Tuning a nanobody against a biotin carrier protein

The target is the biotin carboxyl carrier protein subunit of acetyl-CoA carboxylase from Pseudomonadota, or possibly one domain of it. The binder, a nanobody, is modelled against a site made of several strands and their neighboring loops. All structures and binding effects here come from computer models, not from measurements.

Target sequence: TSTPLLGADSGVLVALEVAEGERVRAGQRVAILEAMKMEFEVKAPGGGIVRRLAASLGEPLEEGATLLFLEPTEDD

Starting nanobody: EVQLVESGGGLVQAGGSLRLSCAASGFLSDKIVTYWYRQAPGKEREWVAAITHGGVTAYADSVKGRFTISRDNSKNTVYLQMNSLKPEDTAVYYCNVLEFRRGRPTESYWGQGTQVTVSS

Predicted structure:
């Protein structure tokens, strides 16, 4: 039931601000990706629980790589 | 402002097919990931499929081989082709777009949902 949070482009994971088991709210920043010297702040698309981290700091990532798995919650 | 509109839901017999659409109005960059989720009564919302602008796809195990996500970038529309439908596929289906924005936080957009009902 977990959702893979995918990156939209290739880049490098430069910040990971959540831990496995952590509850996040919609819009909470969970990661920062860097591509072409520009930072992209990644926010949770909805509330949920981080079930698995799938990428490591400094890891080069291809388009569509999974950053983490999020189990959505029913909160509005 | 970006708005997402789902369409294509309805009542269908088990074994049948439906094609859902998620059309975006307004401007979206090409740094997006589009997700389909579904939620059945009394159950938690569940991820179904995802596609990036460049065409990278992922599917939940429960729908692999039966559902296909695709996109038409010229129409700013993502499709979910649902074949071999089962009663357990009955749910409201939602599309969600996650837009990665240069120099700004990602933005998330949600549609209002479309009902799919599969009768036995």
């Amino acid at each position: 039931t977990s959702t893979p949070l995918l990156g939209a482009d290739s880049g490098v994971l430069v910040a990971l601000e959540v831990a496995e088991g952590e509850r996040v709210r919609a819009g909470q920043r969970v990661a920062i990706l860097e591509a072409m010297k520009m930072e992209f702040e990644v926010k949770a698309p909805g509330g949920g629980i981080v079930r698995r981290l799938a990428a490591s700091l400094g890891e080069p990532l291809e388009e569509g790589a999974t950053l983490l798995f999020l189990e959505p919650t029913e909160d509005d | 402002e970006v708005q997402l509109v789902e369409s294509g839901g309805g009542l269908v017999q088990a074994g049948g097919s439906l094609r859902l659409s998620c059309a975006a109005s307004g401007f979206l960059s090409d740094k997006i990931v589009t997700y389909w989720y579904r939620q059945a009564p009394g159950k938690e919302r569940e991820w179904v499929a995802a596609i990036t602008h460049g065409g990278v796809t992922a599917y939940a195990d429960s729908v692999k081989g039966r559902f296909t996500i695709s996109r038409d970038n010229s129409k700013n529309t993502v499709y979910l082709q649902m074949n071999s439908l089962k009663p357990e596929d009955t749910a409201v289906y939602y599309c969600n777009v996650l837009e990665f924005r240069r120099g700004r936080p990602t933005e998330s957009y949600w549609g209002q949902g479309t009902q799919v009902t599969v009768s036995s």

Numbering runs straight along each chain, with no antibody scheme. Mutated residues belong to the binder, and the partners they touch belong to the target. The starting design is the first running best.

Variant 1. T52V+G54P+F100P+R102T alters two binding loops. In CDR2, T52 and the G54 backbone hydrogen-bond to target E63. In CDR3, F100 nestles among G7, A8, L33, F40 and V42, while R102 rests on M38. With these mutations, predicted binding comes out far weaker than for the running best. No reliable pose emerges. Losing hydrogen-bond donors and a well-seated ring could both hurt, but the effects cannot be separated.

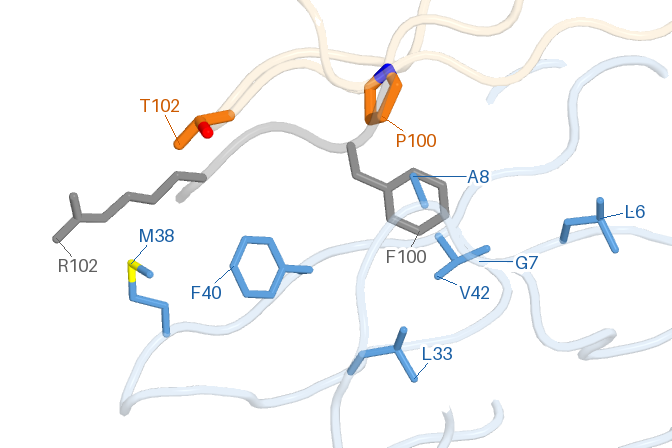
F100P and R102T near target L33, M38, F40 and V42, with old side chains gray, new ones orange and target residues blue. In every panel, a dashed line is a polar contact in that particular model; the text counts only contacts that most of the models share.

Variant 2. E107I changes a CDR3 residue with no lasting target contact. Provided it is present, the binder's grip is predicted to stay about the same. Isoleucine finds no partner either, which probably explains the indifference.

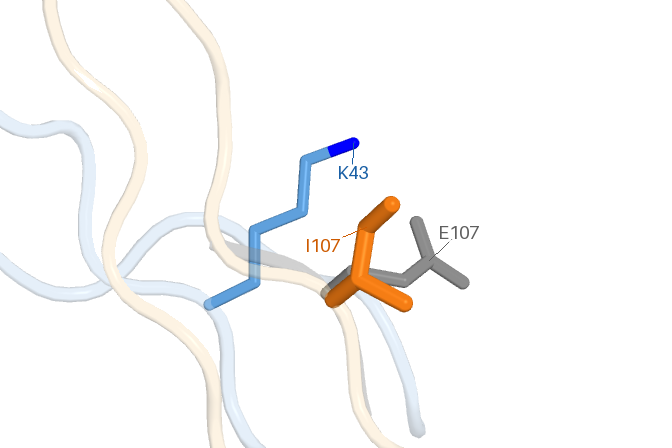
E107I beside target K43.

Variant 3. Y35L replaces a CDR1 tyrosine that leans on target T3 and hydrogen-bonds to the backbone of P4 and L6. It leaves the modelled hold far looser than the running best's. Leucine cannot make those bonds, but without a trustworthy pose the cause stays uncertain.

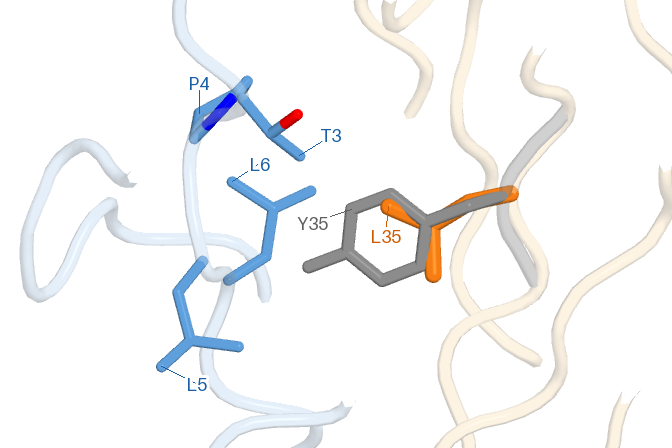
Y35L laid onto the earlier design's pose, near target T3, P4, L5 and L6.

Variant 4. K31Y swaps out a CDR1 lysine that lies against target D9 and forms a salt bridge with it. Should it be made, predicted recognition continues essentially unaltered. Tyrosine still touches D9, although binder F100 slips off L33 and binder T106 loses a hydrogen bond to E41. The salt bridge appears replaceable.

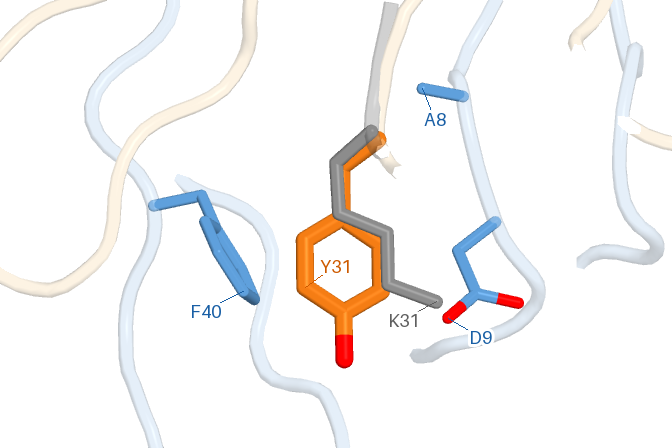
K31Y with target A8, D9 and F40.

Variant 5. A58E lengthens a CDR2 residue that has no regular partner. With it, computed binding comes out stronger than for the running best. Glutamate reaches target L6, so the gain plausibly comes from its carbon chain covering that leucine, with no charge pair involved. A58E is carried forward.

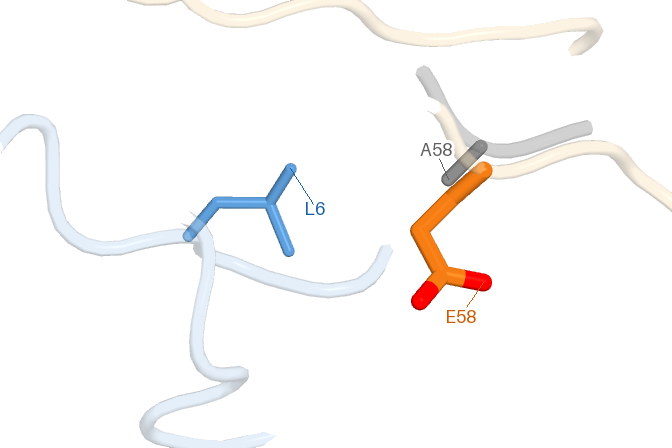
A58E next to target L6.

Variant 6. Y35R+G54R+G55L+L98M changes Y35, bonded to the target's P4 and L6 backbone, and G54, bonded to E63. G55 only grazes E63, as CDR3's L98 does L5 and P45. Provided all four are present, the hold is expected to loosen sharply. The model settles on no pose. Crowding where the glycines sat is one possible cause among several.

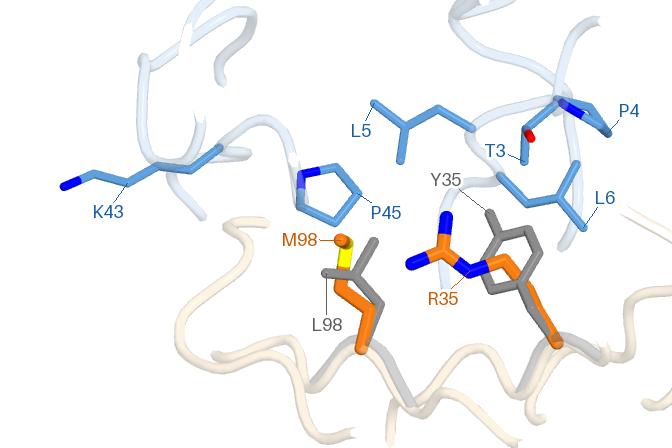
Y35R and L98M laid onto the earlier design's pose, near target T3 to L6, K43 and P45.

Variant 7. V56L+L98H+F100Y+S108G involves CDR2's V56, against target E63 and G64, and three CDR3 residues: L98 near L5, F100 in its hydrophobic patch and S108 on P45. The set leaves the predicted hold far looser. With no dependable structure, no single mutation can be blamed.

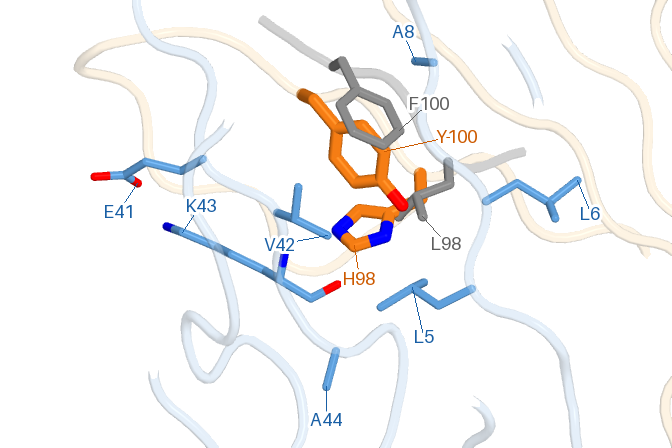
F100Y and L98H among target L5, L6, A8 and E41 to A44.

Variant 8. Y35F+G103I removes the hydroxyl from Y35, the partner of the target's P4 and L6 backbone, and enlarges a CDR3 glycine that brushes E39. Should both be made, modelled recognition deteriorates badly. No convincing pose remains. Either the lost bonds or a branched side chain straining the loop could contribute.

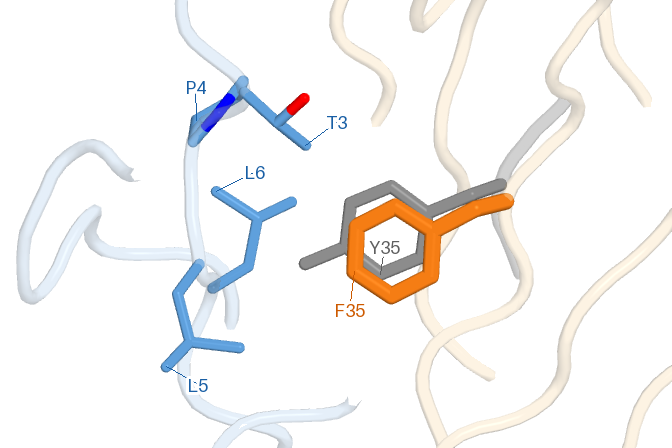
Y35F facing target T3, P4, L5 and L6.

Variant 9. R104K changes a CDR3 arginine that hardly reaches target E41. With it, predicted binding is about equal to the running best. Lysine keeps the charge and stays just as peripheral, so little seems at stake.

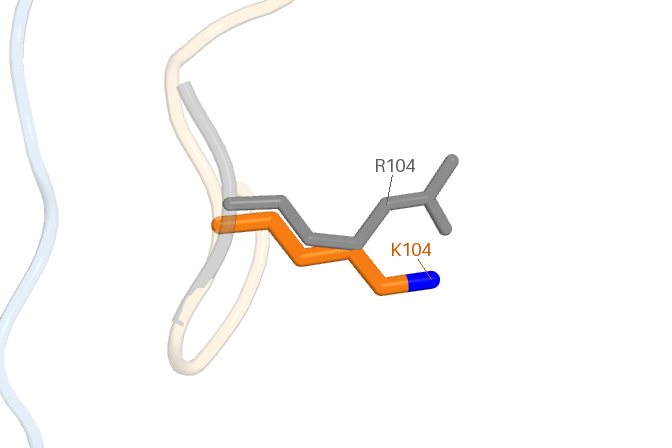
R104K, with no target residue close enough to draw.

Variant 10. Y35D+L98Y+F100Y+G103S revisits Y35 by target P4 and L6, F100 by L33 and V42, and the light contacts of L98 with L5 and G103 with E39. Provided these are present, the computed hold loosens greatly. The complex cannot be placed with confidence. Aspartate would be a poor partner for backbone carbonyls, though its share of the loss is unknown.

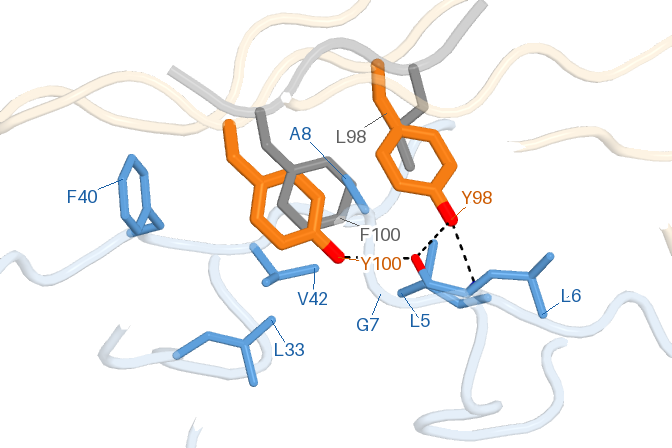
F100Y and L98Y near target L5 to A8, L33, F40 and V42.

Variant 11. G54N+R101G replaces the glycine whose backbone bonds to target E63 and a CDR3 arginine that skims F40. The pair leaves the predicted hold far looser. There is no credible pose to inspect, but removing one glycine and adding another may shift the shapes both loops prefer.

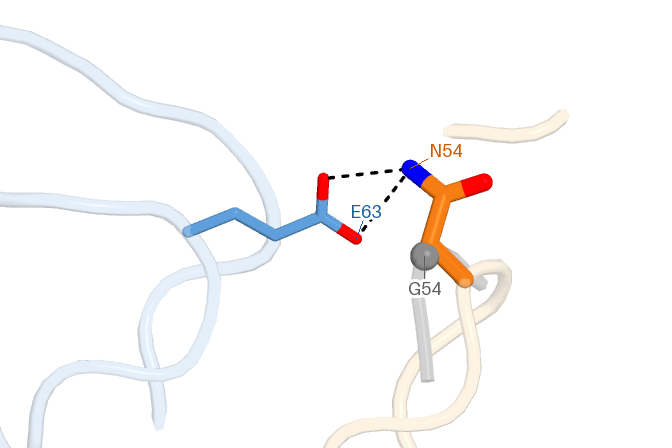
G54N beside target E63.

Variant 12. T106S trims a CDR3 residue that pairs backbone to backbone with target E41, bonds to the K43 backbone and touches V42. Should it be made, recognition is predicted to continue much as before. Serine loses the V42 contact but keeps the hydrogen bonds, suggesting that these matter more than the methyl group.

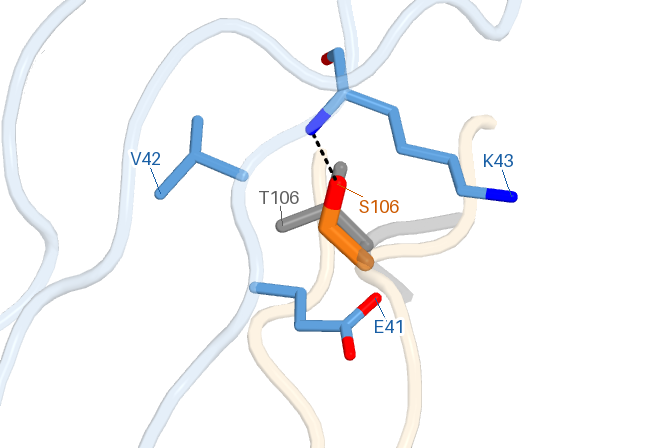
T106S along target E41, V42 and K43.

Variant 13. R102P+T106S combines that same trim, alongside target E41 to K43, with replacement of the arginine resting on M38. With both, modelled binding comes out stronger than for the running best. Proline touches F40 as well as M38, and serine keeps its hydrogen bonds. Since T106S alone is neutral, proline is the likely source of the gain, perhaps by covering nonpolar surface and stiffening the loop. Both are carried forward.

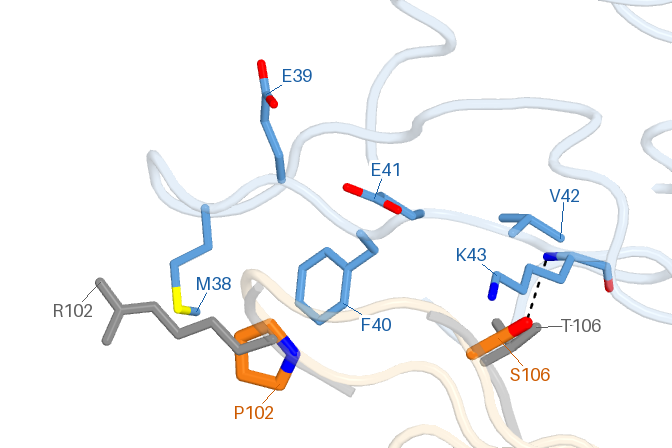
R102P and T106S along target M38 to K43.

Variant 14. R101Y replaces an arginine at the fringe of target E39 and F40. Provided it is present, the hold is predicted to loosen. Tyrosine only grazes those residues and E41, so contacts explain little. Losing a positive charge near acidic residues may be the cost.

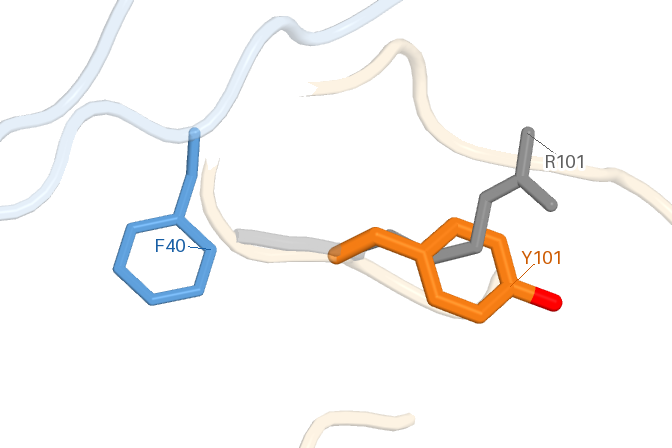
R101Y near target F40.

Variant 15. V56T+P105A changes V56, against target E63 and G64, and CDR3's P105, against E41 and K43. The pair leaves the computed hold about as it was. Threonine adds a hydrogen bond to E63, alanine retains only K43, and the backbone of binder R104 now pairs with E41. Gains and losses may cancel.

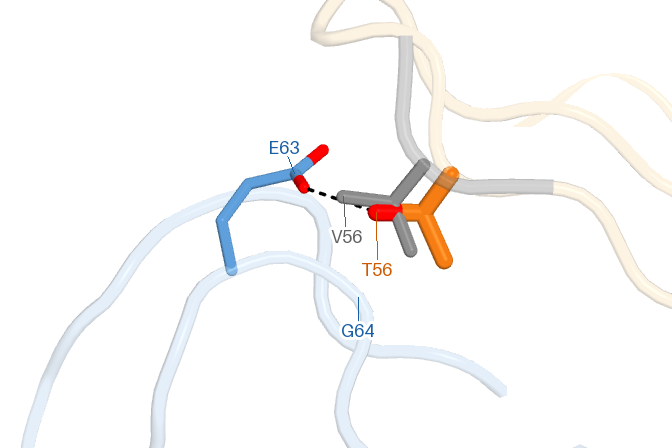
V56T with target E63 and G64.

Variant 16. K31R+Y35A+F100Y+P105L alters the salt bridge to target D9, the bonds to P4 and L6, the ring beside L33 and V42, and the proline on E41 and K43. Should all be made, predicted recognition continues roughly unaltered. A35 loses steady contact, but Y100 now hydrogen-bonds to the L6 backbone. R31 keeps the salt bridge and touches F40, L105 reaches R29, and binder E107 forms a salt bridge with K43. These additions may compensate, so Y35 is not indispensable in every setting.

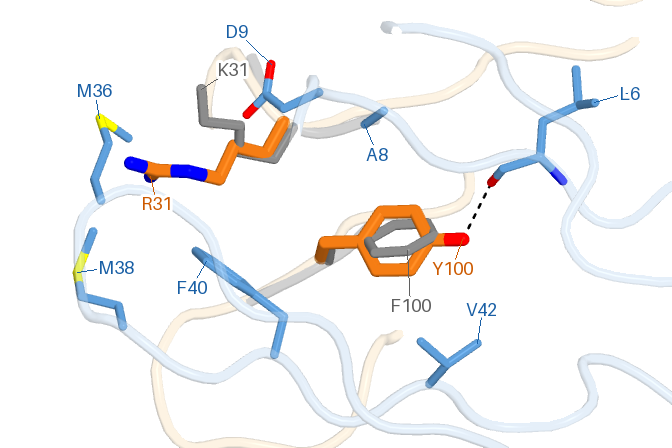
F100Y and K31R near target L6, A8, D9, F40 and V42.

Variant 17. G54Y puts a ring on the glycine whose backbone bonds to target E63. With it, predicted binding comes out weaker than for the running best. The bond survives and the ring lies against E63, so the contacts do not account for the loss.

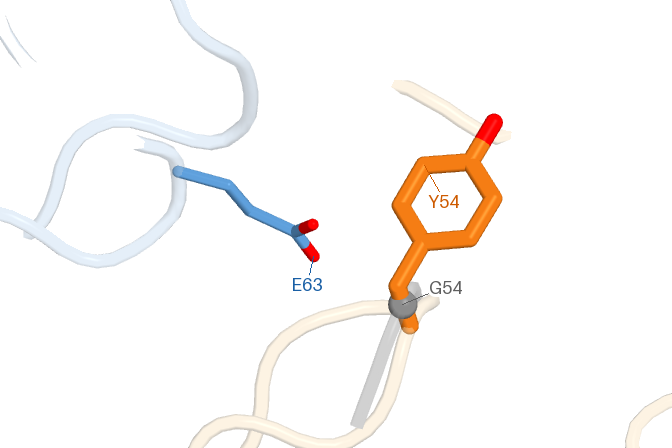
G54Y next to target E63.

Variant 18. G54Y+V56T+R104K+P105A changes G54 and V56, both at target E63, along with R104, just reaching E41, and P105, on E41 and K43. Provided all four are present, the hold is predicted to tighten. Y54 now hydrogen-bonds to D9 while touching E63, T56 bonds to E63, the K104 backbone pairs with E41, and A105 stays on K43. Earlier, G54Y alone hurt and the others were neutral, so the benefit seems to depend on the combination. Perhaps T56 takes over the bond to E63, freeing Y54 to face D9. All four are kept.

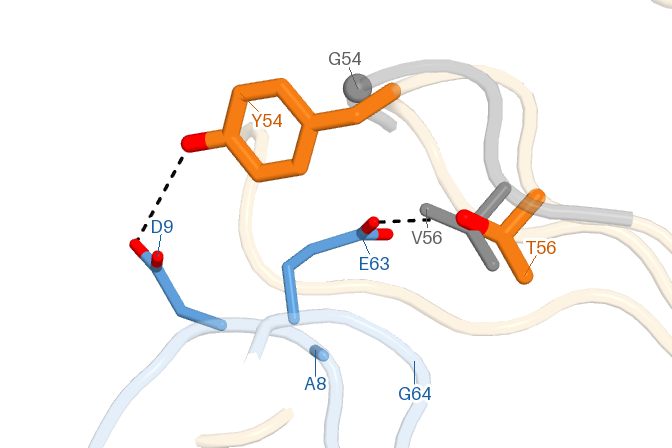
V56T and G54Y among target A8, D9, E63 and G64.

Variant 18 is the overall best, with a confidently modelled interface and predicted binding far stronger than the start's. It carries G54Y+V56T+A58E+R102P+R104K+P105A+T106S.

Final nanobody: EVQLVESGGGLVQAGGSLRLSCAASGFLSDKIVTYWYRQAPGKEREWVAAITHYGTTEYADSVKGRFTISRDNSKNTVYLQMNSLKPEDTAVYYCNVLEFRPGKASESYWGQGTQVTVSS

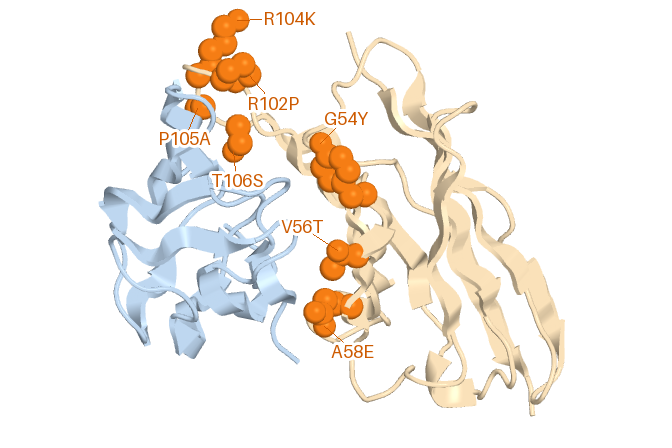
The final complex, with the target pale blue, the binder pale orange and side chains that differ from the start as orange spheres.

So what does this target want? The predictions favor aromatic coverage of its N-terminal stretch and the neighboring hydrophobic patch: binder Y35, Y37 and W47 around target T3 to L6, and binder F100 among A8, L33, F40 and V42. Glutamate at binder position 58 extends the cover over target L6, and proline at 102 suits target M38 and F40.

They also favor a CDR3 whose backbone pairs with the target strand from E39 to K43, where small side chains suffice at binder positions 105 and 106. The target's acidic residues suit hydrogen-bond donors, with binder T52 and T56 at E63, and binder K31 and Y54 at D9, although position 31 tolerates tyrosine.

The predictions argue against replacing binder R101 with tyrosine, enlarging G54 without the accompanying mutations, or giving up Y35 with no new contacts to compensate.